# Mutating a minibinder against a nucleotidyltransferase

A glycine sits in one helix of this nucleotidyltransferase, leaving an opening among leucine, valine and lysine side chains. An 81-residue minibinder is modelled against that surface. All structures and changes in binding here come from computation, and none has been checked by experiment.

Target sequence: MLYMKAKKDPKIFLEHILESINEIEKNILGMSEVEFSQIIMVQDAVARRLEIIGEAVRNIPESFRKKYPKVPWKKIAGLRDVLIHEYFGVDMELVWKIANKDIPKLKNQVANILEEFEK

Starting binder: MAITEEERRARVDELLARVRASPTEANLRELAAFVERYADDDDIREYIHVLIAQAEAGNETARQLLRDFLANMEQGDPYPQ

Computed backbone of the complex, before any changes:
């Protein structure tokens, strides 16, 4: 059997995270929390991008993540599992808070990490 | 005091089993505290699935713990060292 623990390149997944963040920003641009709570299509689009971000974080090796302990890697990775059970476990107030407050901070953190790859 | 990977795995498995057998507030909060400090990604996935199952069954402690998980992203990773 082929060894399936091949090295995962953190840069690729960090770039995918940043792409998904940019899509979240586009979806909520100029929107209030009240408007977000009324537009199911935007809610679904944002939730889907947060799921993608969570999955991408799971693909970044723990040895790499330990170098940036201020990033809430494990909480972001678990976000996917919470969001796929939206029926009982998802509060759109919390999804808004994540998208509007936490994602901009993550964007800056990821951008800084990616900048280090250029050195 | 540091714990080994085997001790961590054994403890999280024990706490998960306790909650599955008896989802009391005390058992849920003990599991949550351990997960916050020591869990890896796979432990957290299993924790979330247990919380969701309990919340769907009407367990208000599990519902609150699930909400707390989403709300508390400012602290960084639970295992920085």
């Amino acid at each position: 059997m082929l060894y399936m623990k091949a090295k995962k390149d953190p840069k690729i997944f960090l770039e995918h995270i940043l792409e998904s963040i940019n899509e979240i920003e586009k979806n909520i641009l100029g929107m209030s929390e009240v408007e977000f709570s009324q537009i199911i299509m935007v809610q679904d689009a944002v939730a889907r991008r947060l799921e993608i971000i969570g999955e991408a974080v799971r693909n970044i090796p723990e040895s790499f993540r330990k170098k940036y302990p201020k990033v809430p890697w494990k909480k972001i990775a678990g976000l996917r599992d919470v969001l796929i059970h939206e029926y009982f476990g998802v509060d759109m107030e919390l999804v808004w808070k994540i998208a509007n407050k936490d994602i901009p901070k993550l964007k800056n953190q990821v951008a800084n990490i990616l900048e280090e790859f250029e050195k | 005091m540091a714990i080994t990977e085997e001790e961590r795995r054994a403890r999280v498995d024990e706490l998960l089993a306790r909650v599955r057998a008896s989802p009391t507030e005390a058992n849920l909060r003990e599991l949550a505290a351990f997960v916050e400090r020591y869990a890896d990604d796979d432990d957290i996935r299993e924790y979330i699935h247990v919380l969701i199952a309990q919340a769907e069954a009407g367990n208000e402690t599990a519902r609150q713990l699930l909400r707390d998980f989403l709300a508390n992203m400012e602290q960084g990773d639970p295992y920085p060292q």

The binder meets the target mainly through helices 3 and 4 and the loop that follows them. Mutations always refer to the binder. Each mutant is built on the running best and compared with it, beginning with the starting design.

## E36H/I48Q/R67K

Would ordering E36H/I48Q/R67K give me a better binder than I have now?

Prediction: No, a worse one. Binder Glu36 and Arg67 form salt bridges with target Lys75 and Asp91, and their replacements hardly reach those partners. In helix 3, Gln48 adds a hydrogen bond to the backbone of target Gly78 but gives up the isoleucine's packing against Asp81. The starting design stays.

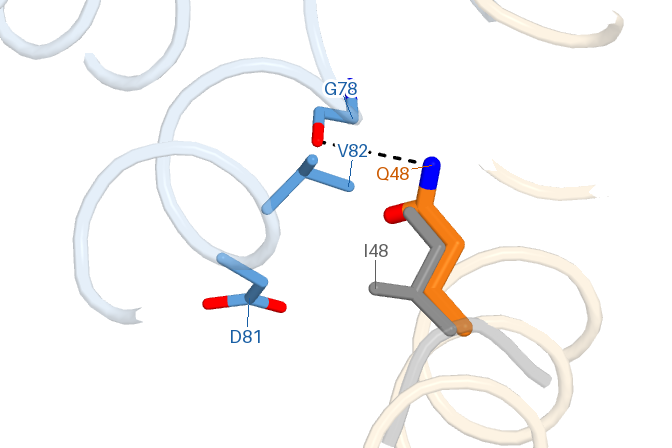
I48Q beside target Gly78, Asp81 and Val82, with the old side chain gray, the new one orange and target residues blue. Here and below, any dashes link polar atoms that lie close in one sampled model; the discussion ignores those that don't recur across predictions.

## E56I/L66Q/R67E

What happens to predicted affinity when E56I/L66Q/R67E is introduced?

Prediction: It falls sharply, and the binder cannot be placed reliably. Originally, binder Glu56 rests on target Phe88 and Leu66 on Gly89. Glu67 would put a negative charge near target Asp91, a plausible problem, although the other mutations may contribute.

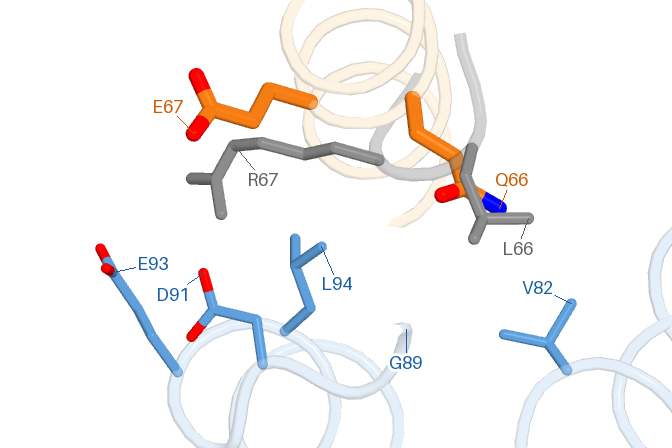
L66Q and R67E laid onto the earlier pose, with target Val82, Gly89, Asp91, Glu93 and Leu94.

## R67Y

Characterise the binding outcome of R67Y.

Prediction: Improved binding. Tyrosine at this helix 4 position gives up the salt bridge to target Asp91 but still lies against Leu94. An aromatic ring may suit that hydrophobic neighbour, though the contacts do not clearly explain the gain. R67Y becomes the running best.

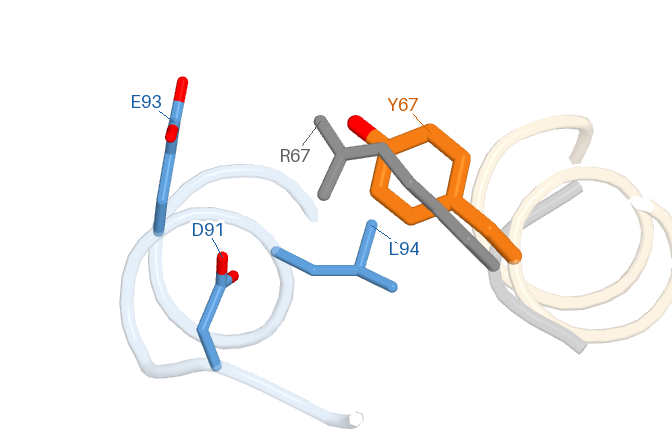
R67Y with target Asp91, Glu93 and Leu94.

## Y67R/L70F

I'm tempted to drop Y67R/L70F from the panel. Would that mean missing a better binder?

Prediction: Yes, keep it; it binds better. Restored Arg67 pairs with target Asp91 and Glu93. One turn along helix 4, Leu70 touches target Leu79, Val82 and Leu94, whereas Phe70 covers Gly78, Leu79 and Val82. Its ring probably fills the space beside the glycine. This new running best differs from the start only by L70F, so the phenylalanine accounts for the net gain.

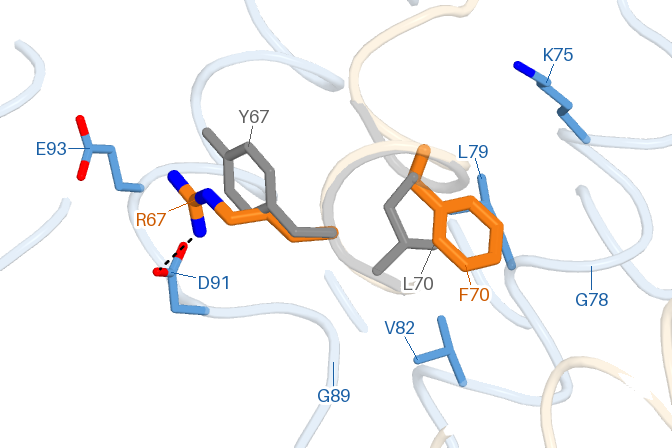
L70F and Y67R with target Lys75, Gly78, Leu79, Val82, Asp91 and Glu93.

## A39G

Weaker or stronger: the binder with A39G?

Prediction: Neither. This loop residue hydrogen-bonds to target Lys74 through its backbone, which glycine does just as alanine does. The salt bridge from binder Glu36 to target Lys75 disappears at no evident cost. The running best keeps Ala39.

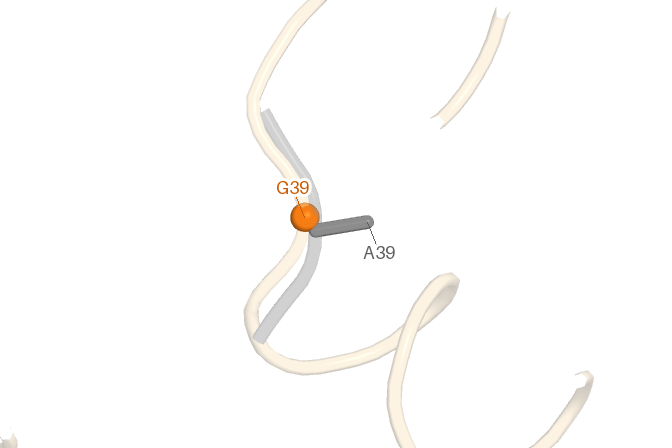
A39G, with no target residue close enough to be drawn.

## I48L/G76M

Would ordering I48L/G76M give me a better binder?

Prediction: No, a worse one. Leu48 keeps the isoleucine's contacts with target Gly78 and Val82 but misses Asp81. Binder Gly76 only grazes the target's Pro69–Pro72 loop, and methionine finds no lasting partner. Nearby, binder Asp77 loses its backbone bond to target Pro69, so either altered helix packing or a disturbed loop could be responsible.

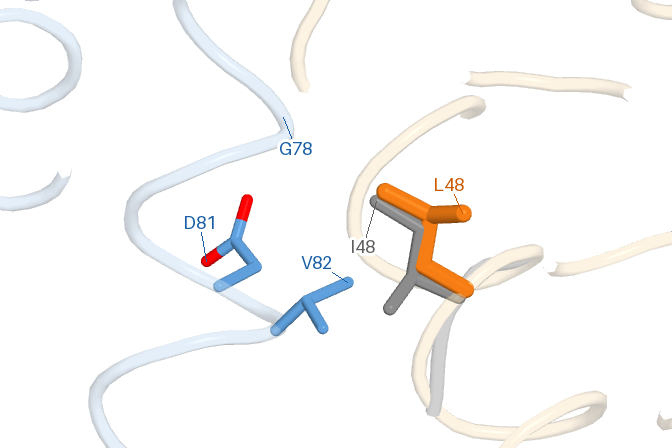
I48L with target Gly78, Asp81 and Val82.

## E36R/M73W/Y79F

What happens to predicted affinity when E36R/M73W/Y79F is introduced?

Prediction: It drops steeply. Arg36 cannot replace the glutamate's salt bridge to target Lys75, and Phe79 loses the tyrosine's contact with target Lys66. In the loop after helix 4, Trp73 reaches target Ile76 and Ile98 but leaves Lys75, which methionine touches. The added hydrophobic contact does not rescue this combination.

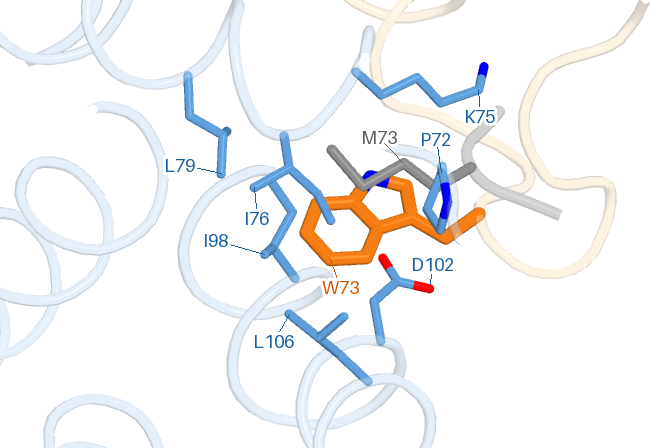
M73W with target Pro72, Lys75, Ile76, Leu79, Ile98, Asp102 and Leu106.

## D77R

Characterise the binding outcome of D77R.

Prediction: Impaired binding. Binder Asp77 makes backbone hydrogen bonds with target Pro69 and Val71, and also bonds to the backbone of Trp73 and Lys74. Arginine holds none of these contacts. A small carboxylate suits the exposed amide groups at the start of a helix, which probably explains why a long, positive side chain fits poorly.

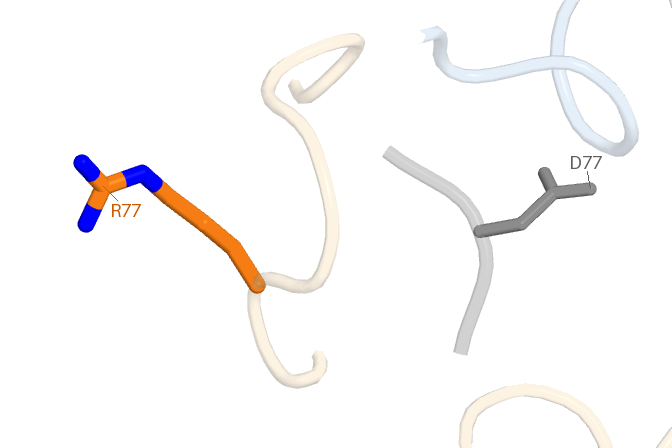
D77R with the old binder laid onto the new pose, and no target residue near enough to be drawn.

## E36S/R67K/F70Y

If I drop E36S/R67K/F70Y from the panel, do I miss a better binder?

Prediction: No, drop it; binding declines greatly. Ser36 and Lys67 lose the salt bridges their predecessors make with target Lys75, Asp91 and Glu93. Tyr70 hydrogen-bonds to the backbone of target Lys75 and Gly78 and still touches Leu79 and Val82. Burying its hydroxyl may be costly, but that effect cannot be separated from the lost charge pairs.

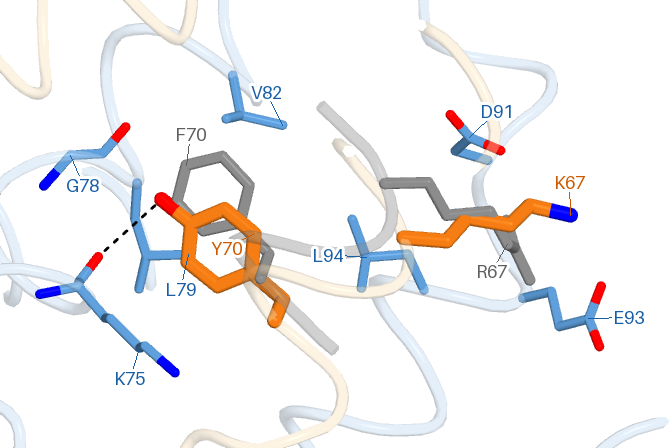
F70Y and R67K with target Lys75, Gly78, Leu79, Val82, Asp91, Glu93 and Leu94.

## F70E/M73K/Y79W

Weaker or stronger: the binder with F70E/M73K/Y79W?

Prediction: Much weaker, with no dependable model of the complex. Binder Phe70 and Met73 both lie against target Leu79, and placing charges on that hydrophobic patch is a likely cause. The effect of enlarging binder Tyr79, which touches target Lys66, remains unknown.

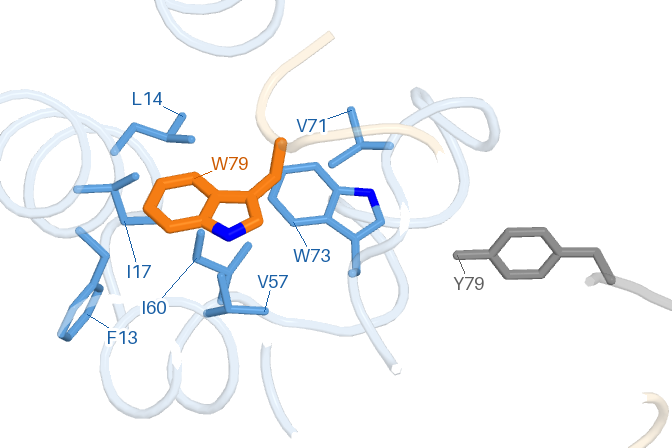
Y79W laid onto the earlier pose, with target Phe13, Leu14, Ile17, Val57, Ile60, Val71 and Trp73.

## E56F

Would ordering E56F give me a better binder?

Prediction: No, a worse one. In helix 3, Glu56 only brushes target Tyr87, while phenylalanine packs against it. Farther away, however, binder Asn72, Met73 and Asp77 lose contacts with target Lys75, Pro72 and Val71, respectively. The ring may shift the binder enough to loosen the other end of the interface.

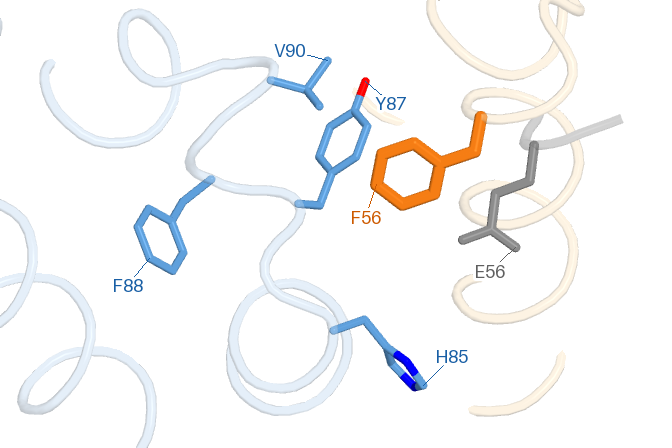
E56F with target His85, Tyr87, Phe88 and Val90.

## I44S/A71S

What happens to predicted affinity when I44S/A71S is introduced?

Prediction: It falls. In helix 3, Ile44 leans on target Lys74, which the short serine scarcely reaches, and neighbouring Ile48 loses its packing on target Asp81 and Val82. Ser71 retains the alanine's backbone bond to target Lys97. The contacts therefore point toward position 44, without isolating it.

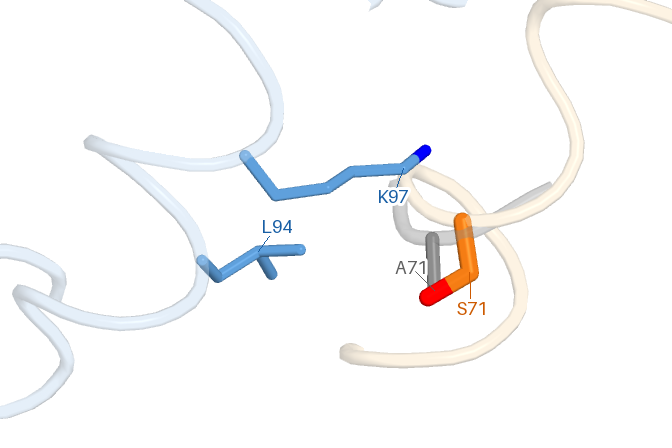
A71S with target Leu94 and Lys97.

## E36D/F70E/E74Q

Characterise the binding outcome of E36D/F70E/E74Q.

Prediction: Severely impaired binding, with no trustworthy pose. Asp36 shortens the side chain that reaches target Lys75, and Gln74 removes the charge that pairs with target Lys105. Glu70 again puts an acid where a ring covers target Gly78, Leu79 and Val82, making it the likeliest culprit.

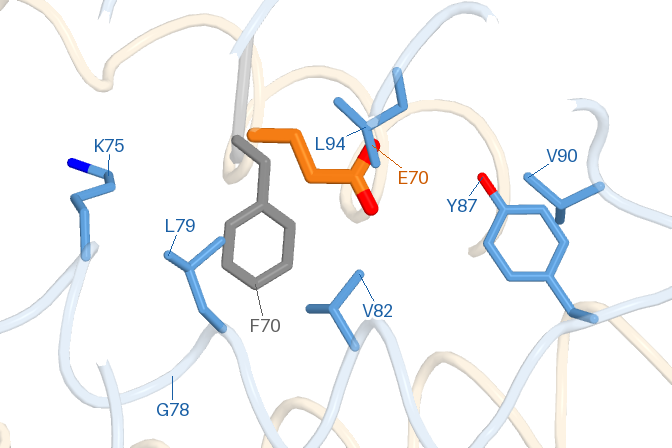
F70E with target Lys75, Gly78, Leu79, Val82, Tyr87, Val90 and Leu94.

## I44W

I'm tempted to drop I44W. Would that mean missing a better binder?

Prediction: No, drop it; binding declines sharply. Tryptophan touches target Lys74 as isoleucine does, but binder Ile48 comes away from target Gly78 and Asp81. The bulky ring probably props helix 3 off the surface.

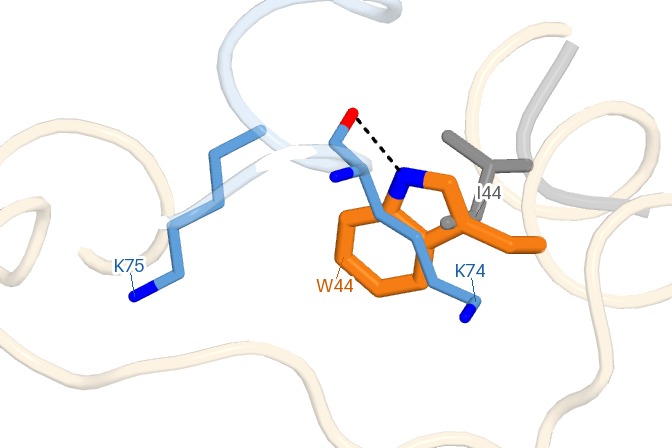
I44W with target Lys74 and Lys75.

## E56R/L66F/D77E

Weaker or stronger: the binder with E56R/L66F/D77E?

Prediction: Much weaker. Arg56, like the glutamate, only skims the target around Tyr87. Phe66 extends the leucine's contact with target Val82 to Tyr87 and Leu94. Glu77 gains a salt bridge to target Lys74 and keeps most of the aspartate's bonds, though not the one to Val71. These contacts do not account for so large a loss.

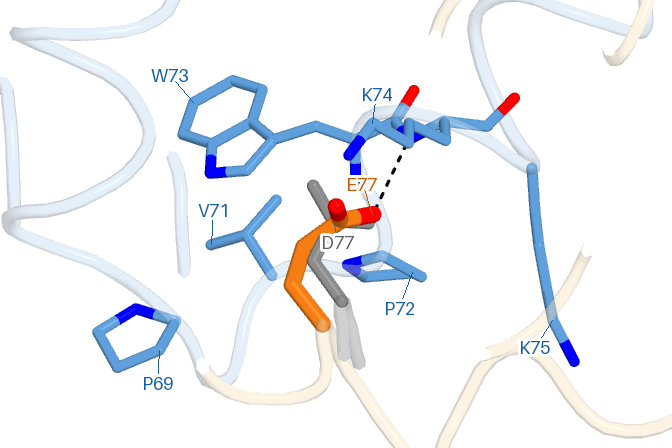
D77E with target Pro69, Val71, Pro72, Trp73, Lys74 and Lys75.

## E36D/F70I

Would ordering E36D/F70I give me a better binder?

Prediction: No, a far worse one. The binder adopts a different pose in which neither new residue holds the target. The pairing of position 36 with target Lys75 is gone, as is the packing of position 70 on Gly78, Leu79 and Val82. Branched isoleucine may have the wrong shape for that patch, though Asp36 could share the blame.

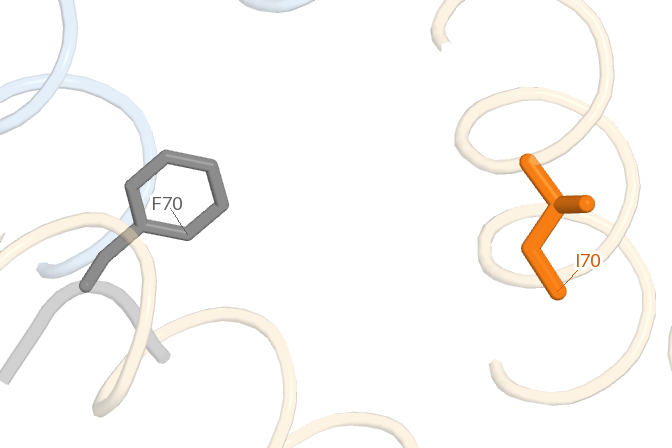
F70I with the old binder laid onto the new pose, and no target residue close enough to be drawn.

## M73W/Y79F

What happens to predicted affinity when M73W/Y79F is introduced?

Prediction: It falls. Trp73 trades the methionine's contact with target Lys75 for Ile76, Ile98 and Leu106, while Phe79 lets go of target Lys66. Binder Asn72 and Asp77 also lose backbone bonds, suggesting a distorted loop. The loss is smaller than with E36R/M73W/Y79F, so Arg36 appears to add a penalty, perhaps through repulsion from target Lys75.

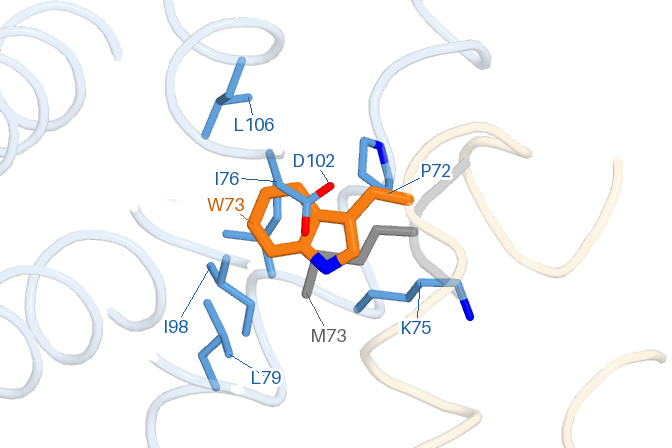
M73W with target Pro72, Lys75, Ile76, Leu79, Ile98, Asp102 and Leu106.

## A39G/R45S/Q54Y

Characterise the binding outcome of A39G/R45S/Q54Y.

Prediction: Improved binding. In helix 3, Arg45 pairs with target Asp81 but sits close to the like-charged Arg58. Ser45 hydrogen-bonds to Asp81 without that repulsion, and binder Asp41 and His49 gain bonds to target Arg58 and Asp81, respectively. Gly39 keeps its backbone bond, and position 54 has no lasting target contact before or after.

Since A39G alone is neutral, relief of charge repulsion is a reasonable inference, although Tyr54 may act indirectly. All three mutations enter the running best.

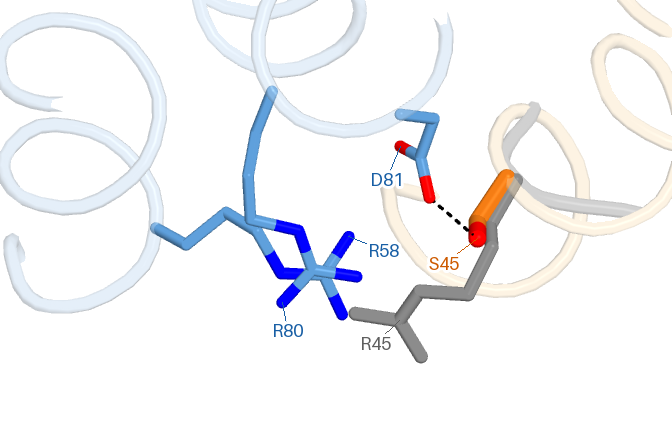
R45S with target Arg58, Arg80 and Asp81.

## E74R/D77N

Would dropping E74R/D77N from the panel mean missing a better binder?

Prediction: No, drop it; binding declines greatly. Arg74 escapes the glutamate's repulsion from target Asp102 but trades a salt bridge with Lys105 for a backbone bond. Asn77 keeps the backbone bond to target Pro69 yet loses the aspartate's hold on Trp73 and Lys74. Both mutations remove negative charge beside a lysine-rich surface, so both may contribute.

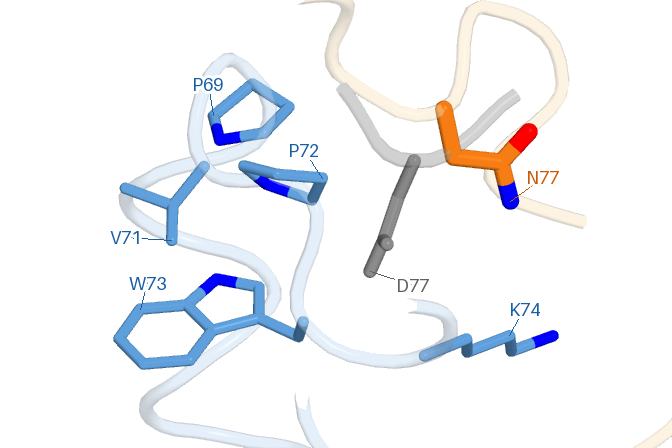
D77N with target Pro69, Val71, Pro72, Trp73 and Lys74.

## What this target wants from a binder

The best design overall carries A39G/R45S/Q54Y/L70F. It is predicted to bind far better than the start, and its interface is modelled with confidence.

Final binder: MAITEEERRARVDELLARVRASPTEANLRELAAFVERYGDDDDISEYIHVLIAYAEAGNETARQLLRDFFANMEQGDPYPQ

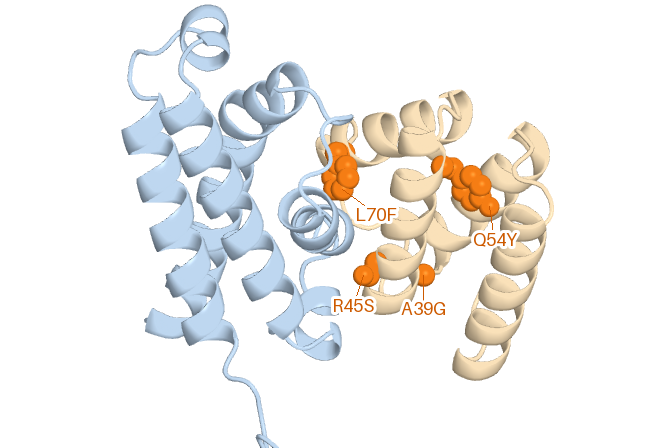
The final complex, with the target pale blue, the binder pale orange and side chains that differ from the start as orange spheres.

The predictions favor a closely fitted hydrophobic centre. Binder Phe70 covers target Gly78, Leu79 and Val82, with Ile48 alongside and flexible Met73 reaching Leu79 and Ile98. Medium-sized Ile44 suits the contact with target Lys74. Alternatives to these residues all appear in poorer designs, although mostly alongside other mutations.

Around that centre, the predictions favor aspartate at binder position 77, against the backbone of target Trp73 and Lys74, and a small polar residue at 45, near target Asp81 and Arg58. Binder Asp41 and Asp42 pair with target Arg65 and Arg58, and Glu74 with Lys105. Position 67 accepts arginine or tyrosine, and position 39 alanine or glycine.

The predictions argue against charge at binder positions 70 and 73, tryptophan at 44, phenylalanine at 56 and arginine at 77. On this target, a new contact is worth little if it unseats those already holding the binder in place.